# Substitutions in a minibinder against ribosome-binding factor A

The target is ribosome-binding factor A from Fibrobacterota.

Target sequence: MSRRTDRLDEQFREEISKLLQKGLKDPRVSSLTSITRVEITDDLSYAKIMVSVMGSDKEKRDTLIGLKNSAGFIRTVLGKALKIRKIPEMNFVLDENLEHAMHIESILADLKQKGEL

Starting binder sequence: SPEEEAEAKRKYRDVRDSVLTLQDNARMLLKIVKDPKQRKILKKSLKLLNKIKRLLEGVKTIAEFYKIYAKYGPKFLQRIYAIFYAIAKSQ

Structure prediction before any mutation:
Amino acid sequence: MSRRTDRLDEQFREEISKLLQKGLKDPRVSSLTSITRVEITDDLSYAKIMVSVMGSDKEKRDTLIGLKNSAGFIRTVLGKALKIRKIPEMNFVLDENLEHAMHIESILADLKQKGEL
Amino acid sequence: SPEEEAEAKRKYRDVRDSVLTLQDNARMLLKIVKDPKQRKILKKSLKLLNKIKRLLEGVKTIAEFYKIYAKYGPKFLQRIYAIFYAIAKSQ
């Protein structure tokens, strides 16, 4: 992985995150969607966009569909913002790393007991 | 060792990406959450996440990273996520 693609990964994450905070038109995209990581191929042909969705399995599936539907618009915004001529084709995949905790209720109970909620 | 360095770099990236995700989550929730107590929790959490981000940016050695990791590693960040999840669900 080259230094140029590493920097571009971070720029993509930042620009897509800004766009999500402004909101996309597609109602299937949850307002609680975050970009966790971007991985761009060295030849700039493809970008893996890893997303976290704070919601149900249906909201996660719908968000991925909405993001895929919005990919053309997102690529246009990235091209203008980053002033690059070749914009990779984007593949949106779920990242559930932070949601991995199977004991959310026990974590919340512990936080309430300690007064952190 | 090269193996220790590689493992530390992987953990560093994972923690950094988690912090960035939680920062985004807090900012998005602050746009929709109206309850003053919940907003205060979100703002305090965002300030802490910003501090952790700056600590990570200043890391120069594996030992420095693992001091941060011991305090602000995956278990700690998952607890922040659980708080944000509870706030989001209550909307």

All structures and binding effects described here are computed predictions rather than measurements.

## Thr21Met + Arg79Ser + Phe84Tyr

Introducing Thr21Met + Arg79Ser + Phe84Tyr into the starting binder is expected to reduce affinity greatly. Originally, Thr21 in binder helix 1 rests against target Thr36 and Leu98, while in helix 4 Arg79 lies near target Lys114 and Phe84 touches target Met54. The variant cannot be placed reliably on the target, so no single substitution can be blamed. The starting design remains the running best.

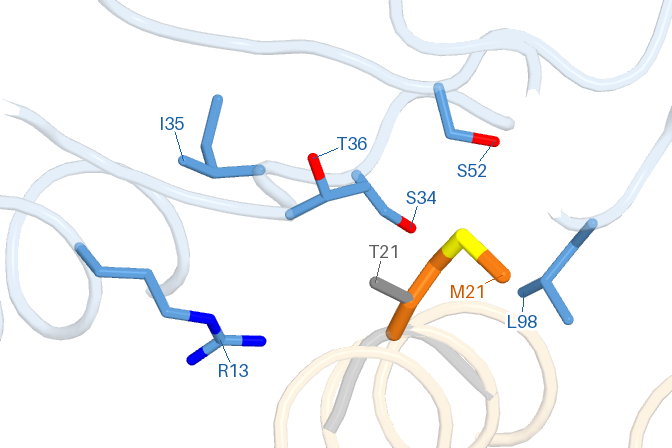
Thr21Met laid onto the earlier pose near target Thr36 and Leu98, with the old side chain gray, the new one orange and target residues blue. Throughout, dashed lines are the polar contacts of just the one model drawn; a bond that most other predictions lack is treated as absent in the text.

## Lys9Arg

Lys9Arg, in helix 1, is predicted to be neutral. The lysine has no stable contact with the target, and the arginine only grazes target Met1. Keeping the same charge at the edge of the interface appears to matter little, and the substitution is not kept.

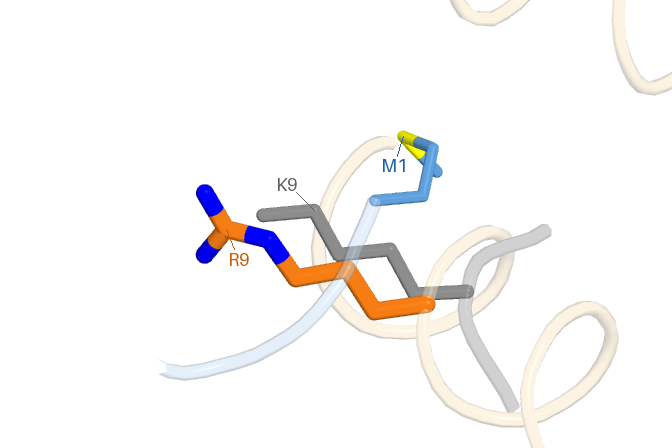
Lys9Arg shown with target Met1.

## Tyr81Asn

With Tyr81Asn in helix 4, the modelled interaction gets much weaker. The tyrosine lies against target Met54, Leu98 and Glu99 and hydrogen-bonds to Glu99, whereas asparagine reaches only Leu98, touching it and bonding to its backbone. The binder also shifts, its Lys31 losing a hydrogen bond to the backbone of target Gln21 and its Phe84 leaving target Met54. The aromatic ring probably helps hold the whole binder in position, and it is retained.

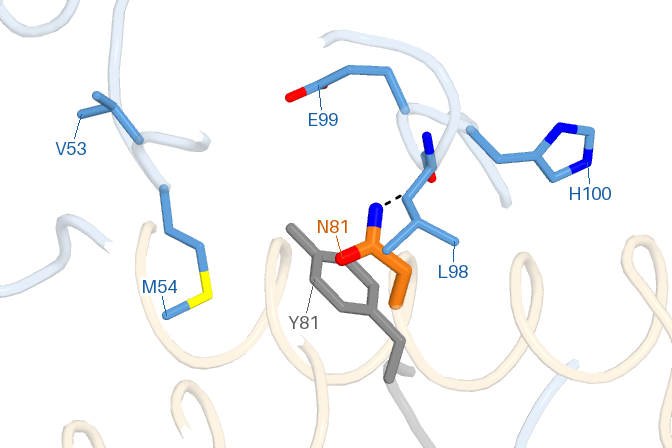
Tyr81Asn among target Met54, Leu98 and Glu99.

## Asp17Leu + Leu22Phe + Arg79Ile

The variant Asp17Leu + Leu22Phe + Arg79Ile is far less likely to bind, by the model, and is set aside. It removes the salt bridge from binder Asp17 to target Arg37, enlarges a side chain that meets target Leu98, and deletes a positive charge near target Lys114. No dependable binding geometry emerges, leaving the contribution of each change unresolved.

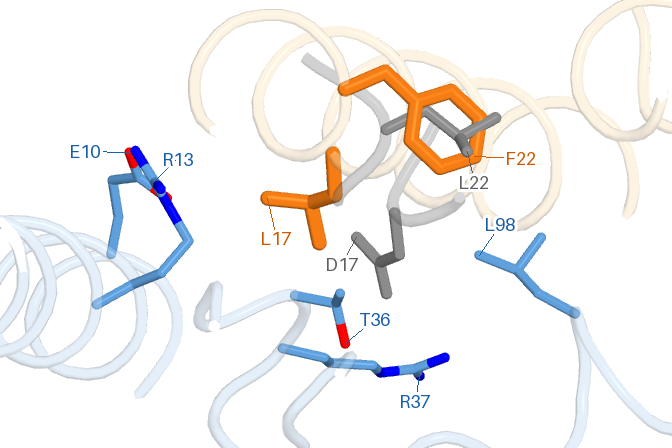
Asp17Leu and Leu22Phe with target Thr36, Arg37 and Leu98.

## Leu20Asp

Leu20Asp, in helix 1, is predicted to be deleterious. Both side chains lean on target Arg13, but aspartate also brings a negative charge close to target Glu10. That repulsion, together with the smaller nonpolar surface, may explain the loss. Leucine stays.

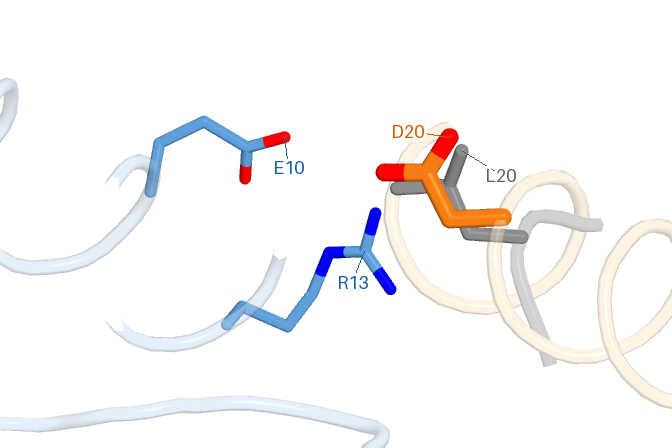
Leu20Asp beside target Glu10 and Arg13.

## Met28Asn

Met28Asn, also in helix 1, is expected to leave affinity about the same. Methionine spreads over target Leu20, Gln21, Leu32 and Thr33, and asparagine trades this packing for a hydrogen bond to the Thr33 backbone. Elsewhere, binder Arg13 gains a salt bridge to target Asp9, and binder Ile32 meets target Leu32. Gains and losses seem to cancel, and the running best is unchanged.

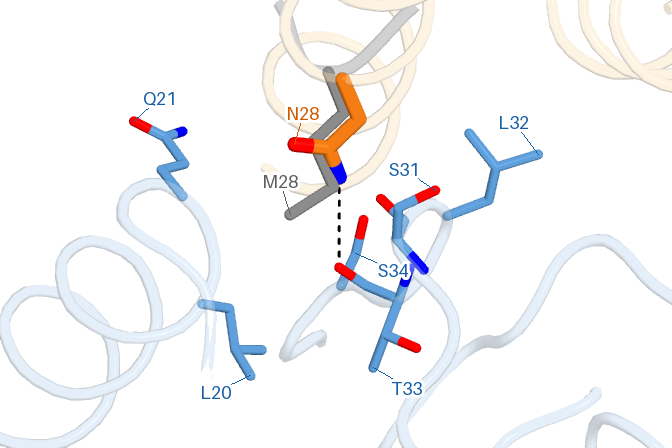
Met28Asn with target Leu20, Gln21, Leu32 and Thr33.

## Ala88Gly

A large drop in affinity is predicted for Ala88Gly, in helix 4. The alanine methyl group touches target Met54, and without it the binder has no convincing placement. Glycine also tends to destabilize helices, so the cost may reflect both lost packing and a looser helix. Alanine is retained.

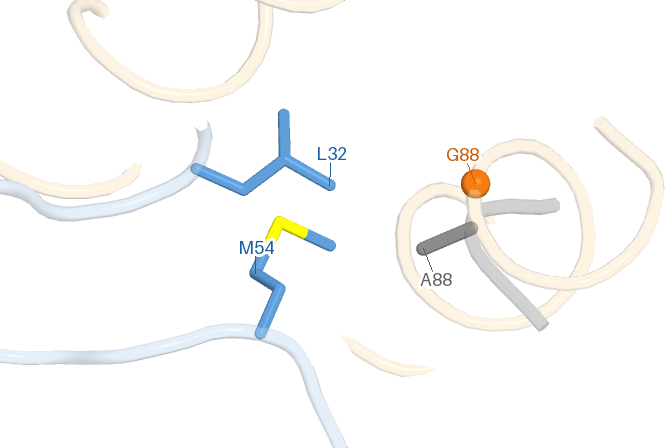
Ala88Gly near target Leu32 and Met54.

## Phe84Tyr

On its own, Phe84Tyr leaves the modelled interaction essentially as strong as before and is not adopted. Either ring sits against target Met54, so the added hydroxyl appears to be tolerated. The predicted loss in the first variant therefore probably involves Thr21Met, Arg79Ser or an effect of combining the substitutions.

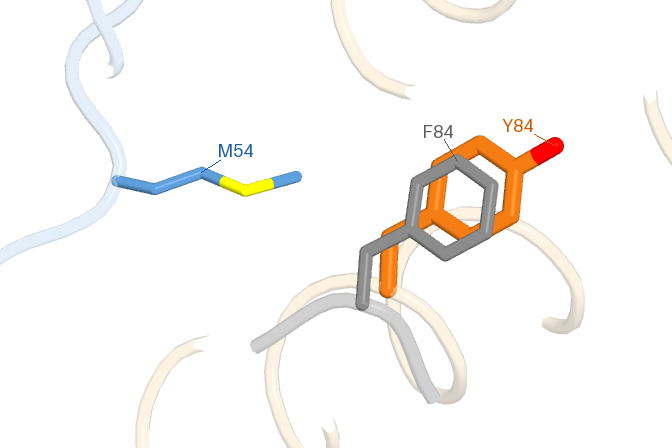
Phe84Tyr beside target Met54.

## Ala82Leu

Ala82Leu, in helix 4, is expected to reduce affinity. Alanine contacts target Ile107, and leucine reaches both Ile107 and Ile104. Extra hydrophobic packing would ordinarily help, so the contacts do not explain this result. The running best keeps alanine.

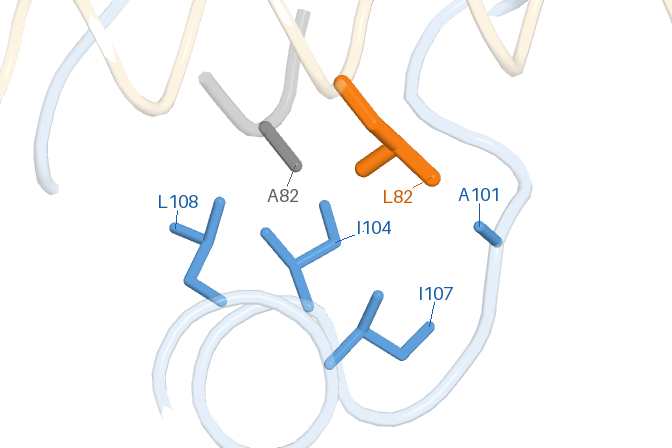
Ala82Leu with target Ala101, Ile104, Ile107 and Leu108.

## Ile83Tyr

By the model, the Ile83Tyr variant is about as likely to bind as the running best. Isoleucine in helix 4 touches target Leu111, while tyrosine finds no lasting partner, which suggests that this contact contributes little. The substitution is not carried forward.

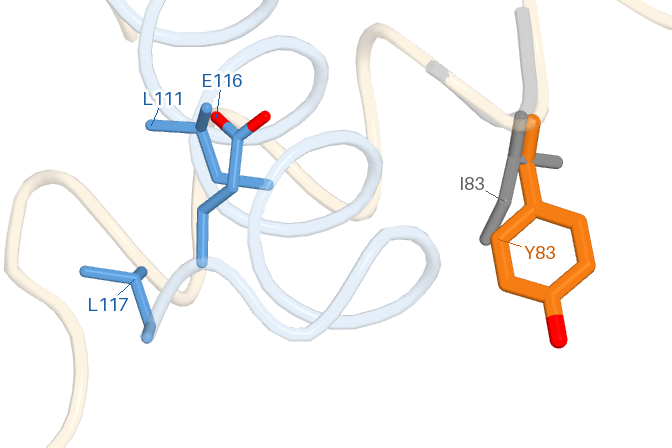
Ile83Tyr shown with target Leu111, Glu116 and Leu117.

## Asp14Glu + Arg16Tyr + Leu20Tyr

Together, the helix 1 substitutions Asp14Glu + Arg16Tyr + Leu20Tyr are predicted to be neutral. Salt bridges from binder Asp14 to target Arg37 and from binder Arg16 to target Glu10 disappear. The new glutamate hydrogen-bonds to target Asn97, and binder Tyr16 merely brushes target Arg13. Binder Tyr20 keeps the packing against that arginine and adds a hydrogen bond to target Ser17, while binder Asp24 gains one to target Gln21. These bonds may offset the lost bridges, and the starting design remains the running best.

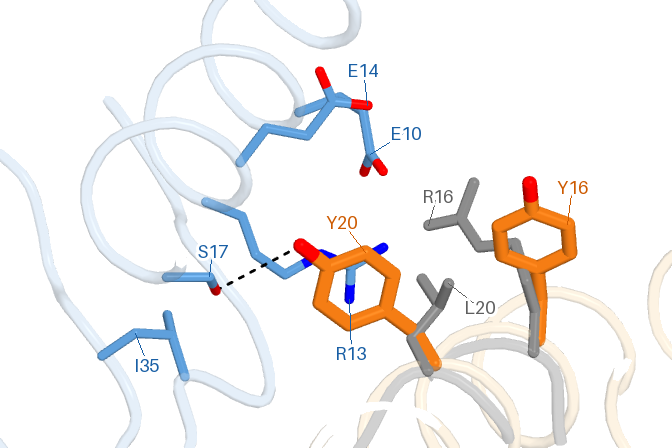
Leu20Tyr and Arg16Tyr with target Glu10, Arg13 and Ser17.

## Met28Leu

Met28Leu is expected to enhance affinity, and this variant becomes the running best. Leucine keeps the contacts with target Gln21 and Leu32 but gives up those with target Leu20 and Thr33. Binder Arg13 pairs with target Asp9, and binder Ile32 reaches target Leu32. Both gains also appear with Met28Asn, so they cannot alone account for the improvement. Leucine plausibly permits them while preserving nonpolar packing that asparagine lacks.

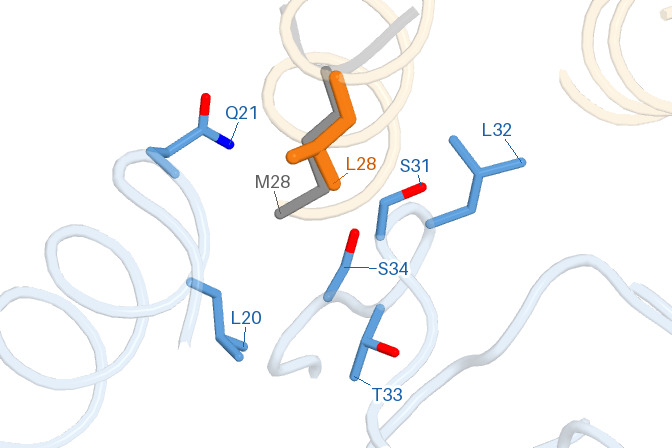
Met28Leu among target Leu20, Gln21, Leu32 and Thr33.

## Asp17Leu

When Asp17Leu is added, the modelled interaction gets stronger, and the substitution joins Met28Leu in the running best. The salt bridge to target Arg37 gives way to packing against the same residue, while binder Arg13 stops packing there. Arginine has an aliphatic stem that leucine may cover without the cost of stripping water from a carboxylate. The earlier loss with Asp17Leu + Leu22Phe + Arg79Ile thus probably arises from the accompanying substitutions, although that variant also lacks Met28Leu.

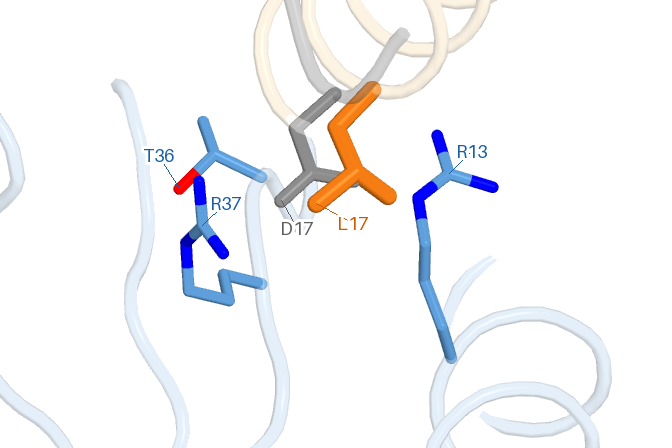
Asp17Leu with target Arg13, Thr36 and Arg37.

## Arg16Tyr + Leu20Glu + Ala88Ser

Arg16Tyr + Leu20Glu + Ala88Ser is predicted to be strongly deleterious and is not kept. Binder position 16 loses its salt bridge to target Glu10. The new glutamate both touches target Arg13 and forms a salt bridge with it, serine still meets target Met54, and binder Arg13 again leans on target Arg37. These contacts do not readily explain so large a loss. Placing polar groups at two formerly nonpolar contacts may be costly, but none of these substitutions is tested alone.

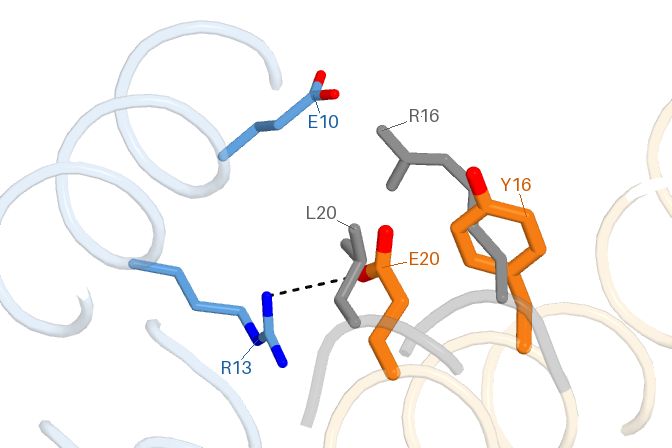
Leu20Glu and Arg16Tyr near target Glu10 and Arg13.

## Ala82Lys

No appreciable change in affinity is expected from Ala82Lys, so alanine stays. In the running best, alanine only skims target Met102, whereas lysine lies against Met102 and Ile107. Binder Tyr85 also gains contacts with target Met54 and Ile104 and a hydrogen bond to the backbone of target Gly55. As with Ala82Leu, added contacts bring no predicted benefit, though tolerance of lysine argues against a simple size limit.

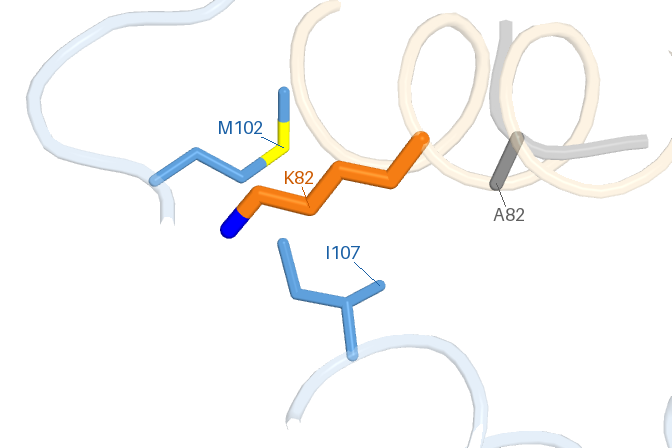
Ala82Lys beside target Met102 and Ile107.

## Leu17Lys

Leu17Lys makes the design much less likely to bind, by the model. Leucine rests against target Arg37, but the lysine variant has no reliable pose. Since both aspartate and leucine are accommodated here, repulsion between lysine and the target arginine is a reasonable inference. Leucine is retained.

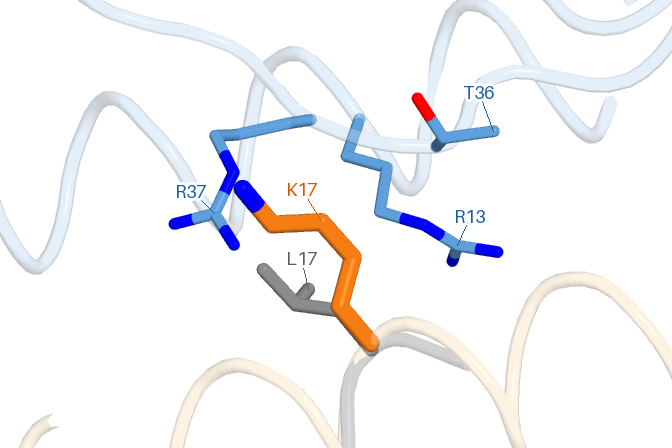
Leu17Lys laid onto the earlier pose, with target Arg13, Thr36 and Arg37.

## Lys9Arg + Asn25Gln + Gln78Lys

The combination Lys9Arg + Asn25Gln + Gln78Lys is predicted to be beneficial and becomes the running best. In helix 1, Gln25 preserves the asparagine's hydrogen bond to target Ser34 and its contact with target Met54, and the longer side chain also bonds to target Ser52. In helix 4, position 78 moves from target Ala101 to target Leu98 and Met102. Binder Arg9 has no persistent partner and is predicted to be neutral when tested alone, so the gain probably comes from position 25, position 78 or both.

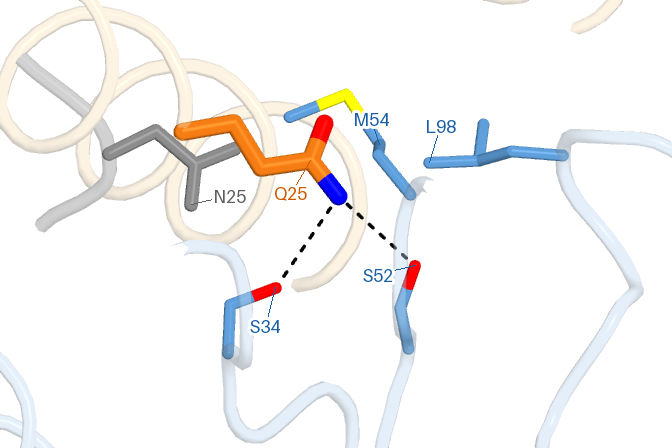
Asn25Gln with target Ser34, Ser52, Met54 and Leu98.

## Lys9Arg + Asp17Leu + Asn25Gln + Met28Leu + Gln78Lys

The overall best design carries these five substitutions and is predicted to bind far more strongly than the starting design, with a confidently modelled interface.

Final binder sequence: SPEEEAEARRKYRDVRLSVLTLQDQARLLLKIVKDPKQRKILKKSLKLLNKIKRLLEGVKTIAEFYKIYAKYGPKFLKRIYAIFYAIAKSQ

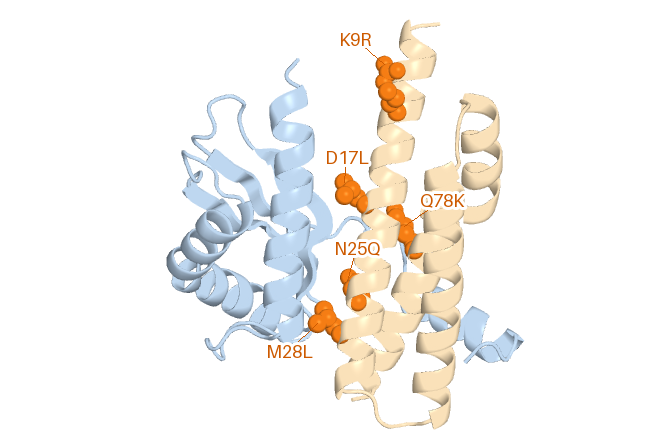
The whole final complex, with the target pale blue, the binder pale orange and side chains that differ from the start as orange spheres.

Along binder helix 1, the predictions favor leucine at position 17, against target Arg37, and at position 28, against target Gln21 and Leu32. These are the only substitutions predicted to help individually. Position 20 appears to suit a sizeable uncharged side chain over target Arg13. Glutamine at position 25 can hydrogen-bond to both target Ser34 and Ser52, although its support comes from a combined variant. Binder Asp14, Arg16 and Asp24 form salt bridges with target Arg37, Glu10 and Arg13, respectively, but the first two seem replaceable when other polar contacts form.

Along helix 4, the predictions favor keeping Tyr81 against target Met54, Leu98 and Glu99, and Ala88 against target Met54. Binder position 84 accepts either phenylalanine or tyrosine, position 83 tolerates losing its contact, and alanine suffices at position 82. Lysine at position 78 fits against target Leu98 and Met102, though its separate contribution is unknown.

The predictions disfavor a positive charge at binder position 17, aspartate and possibly glutamate at 20, a small polar replacement for Tyr81, leucine at 82 and glycine at 88. Enlarging binder Thr21 or Leu22, replacing binder Arg79 and placing serine at 88 also warrant caution, but these occur only in combinations. Overall, the modelled target favors well-placed nonpolar packing, even against its charged residues, and an extra contact or salt bridge does not by itself imply higher predicted affinity.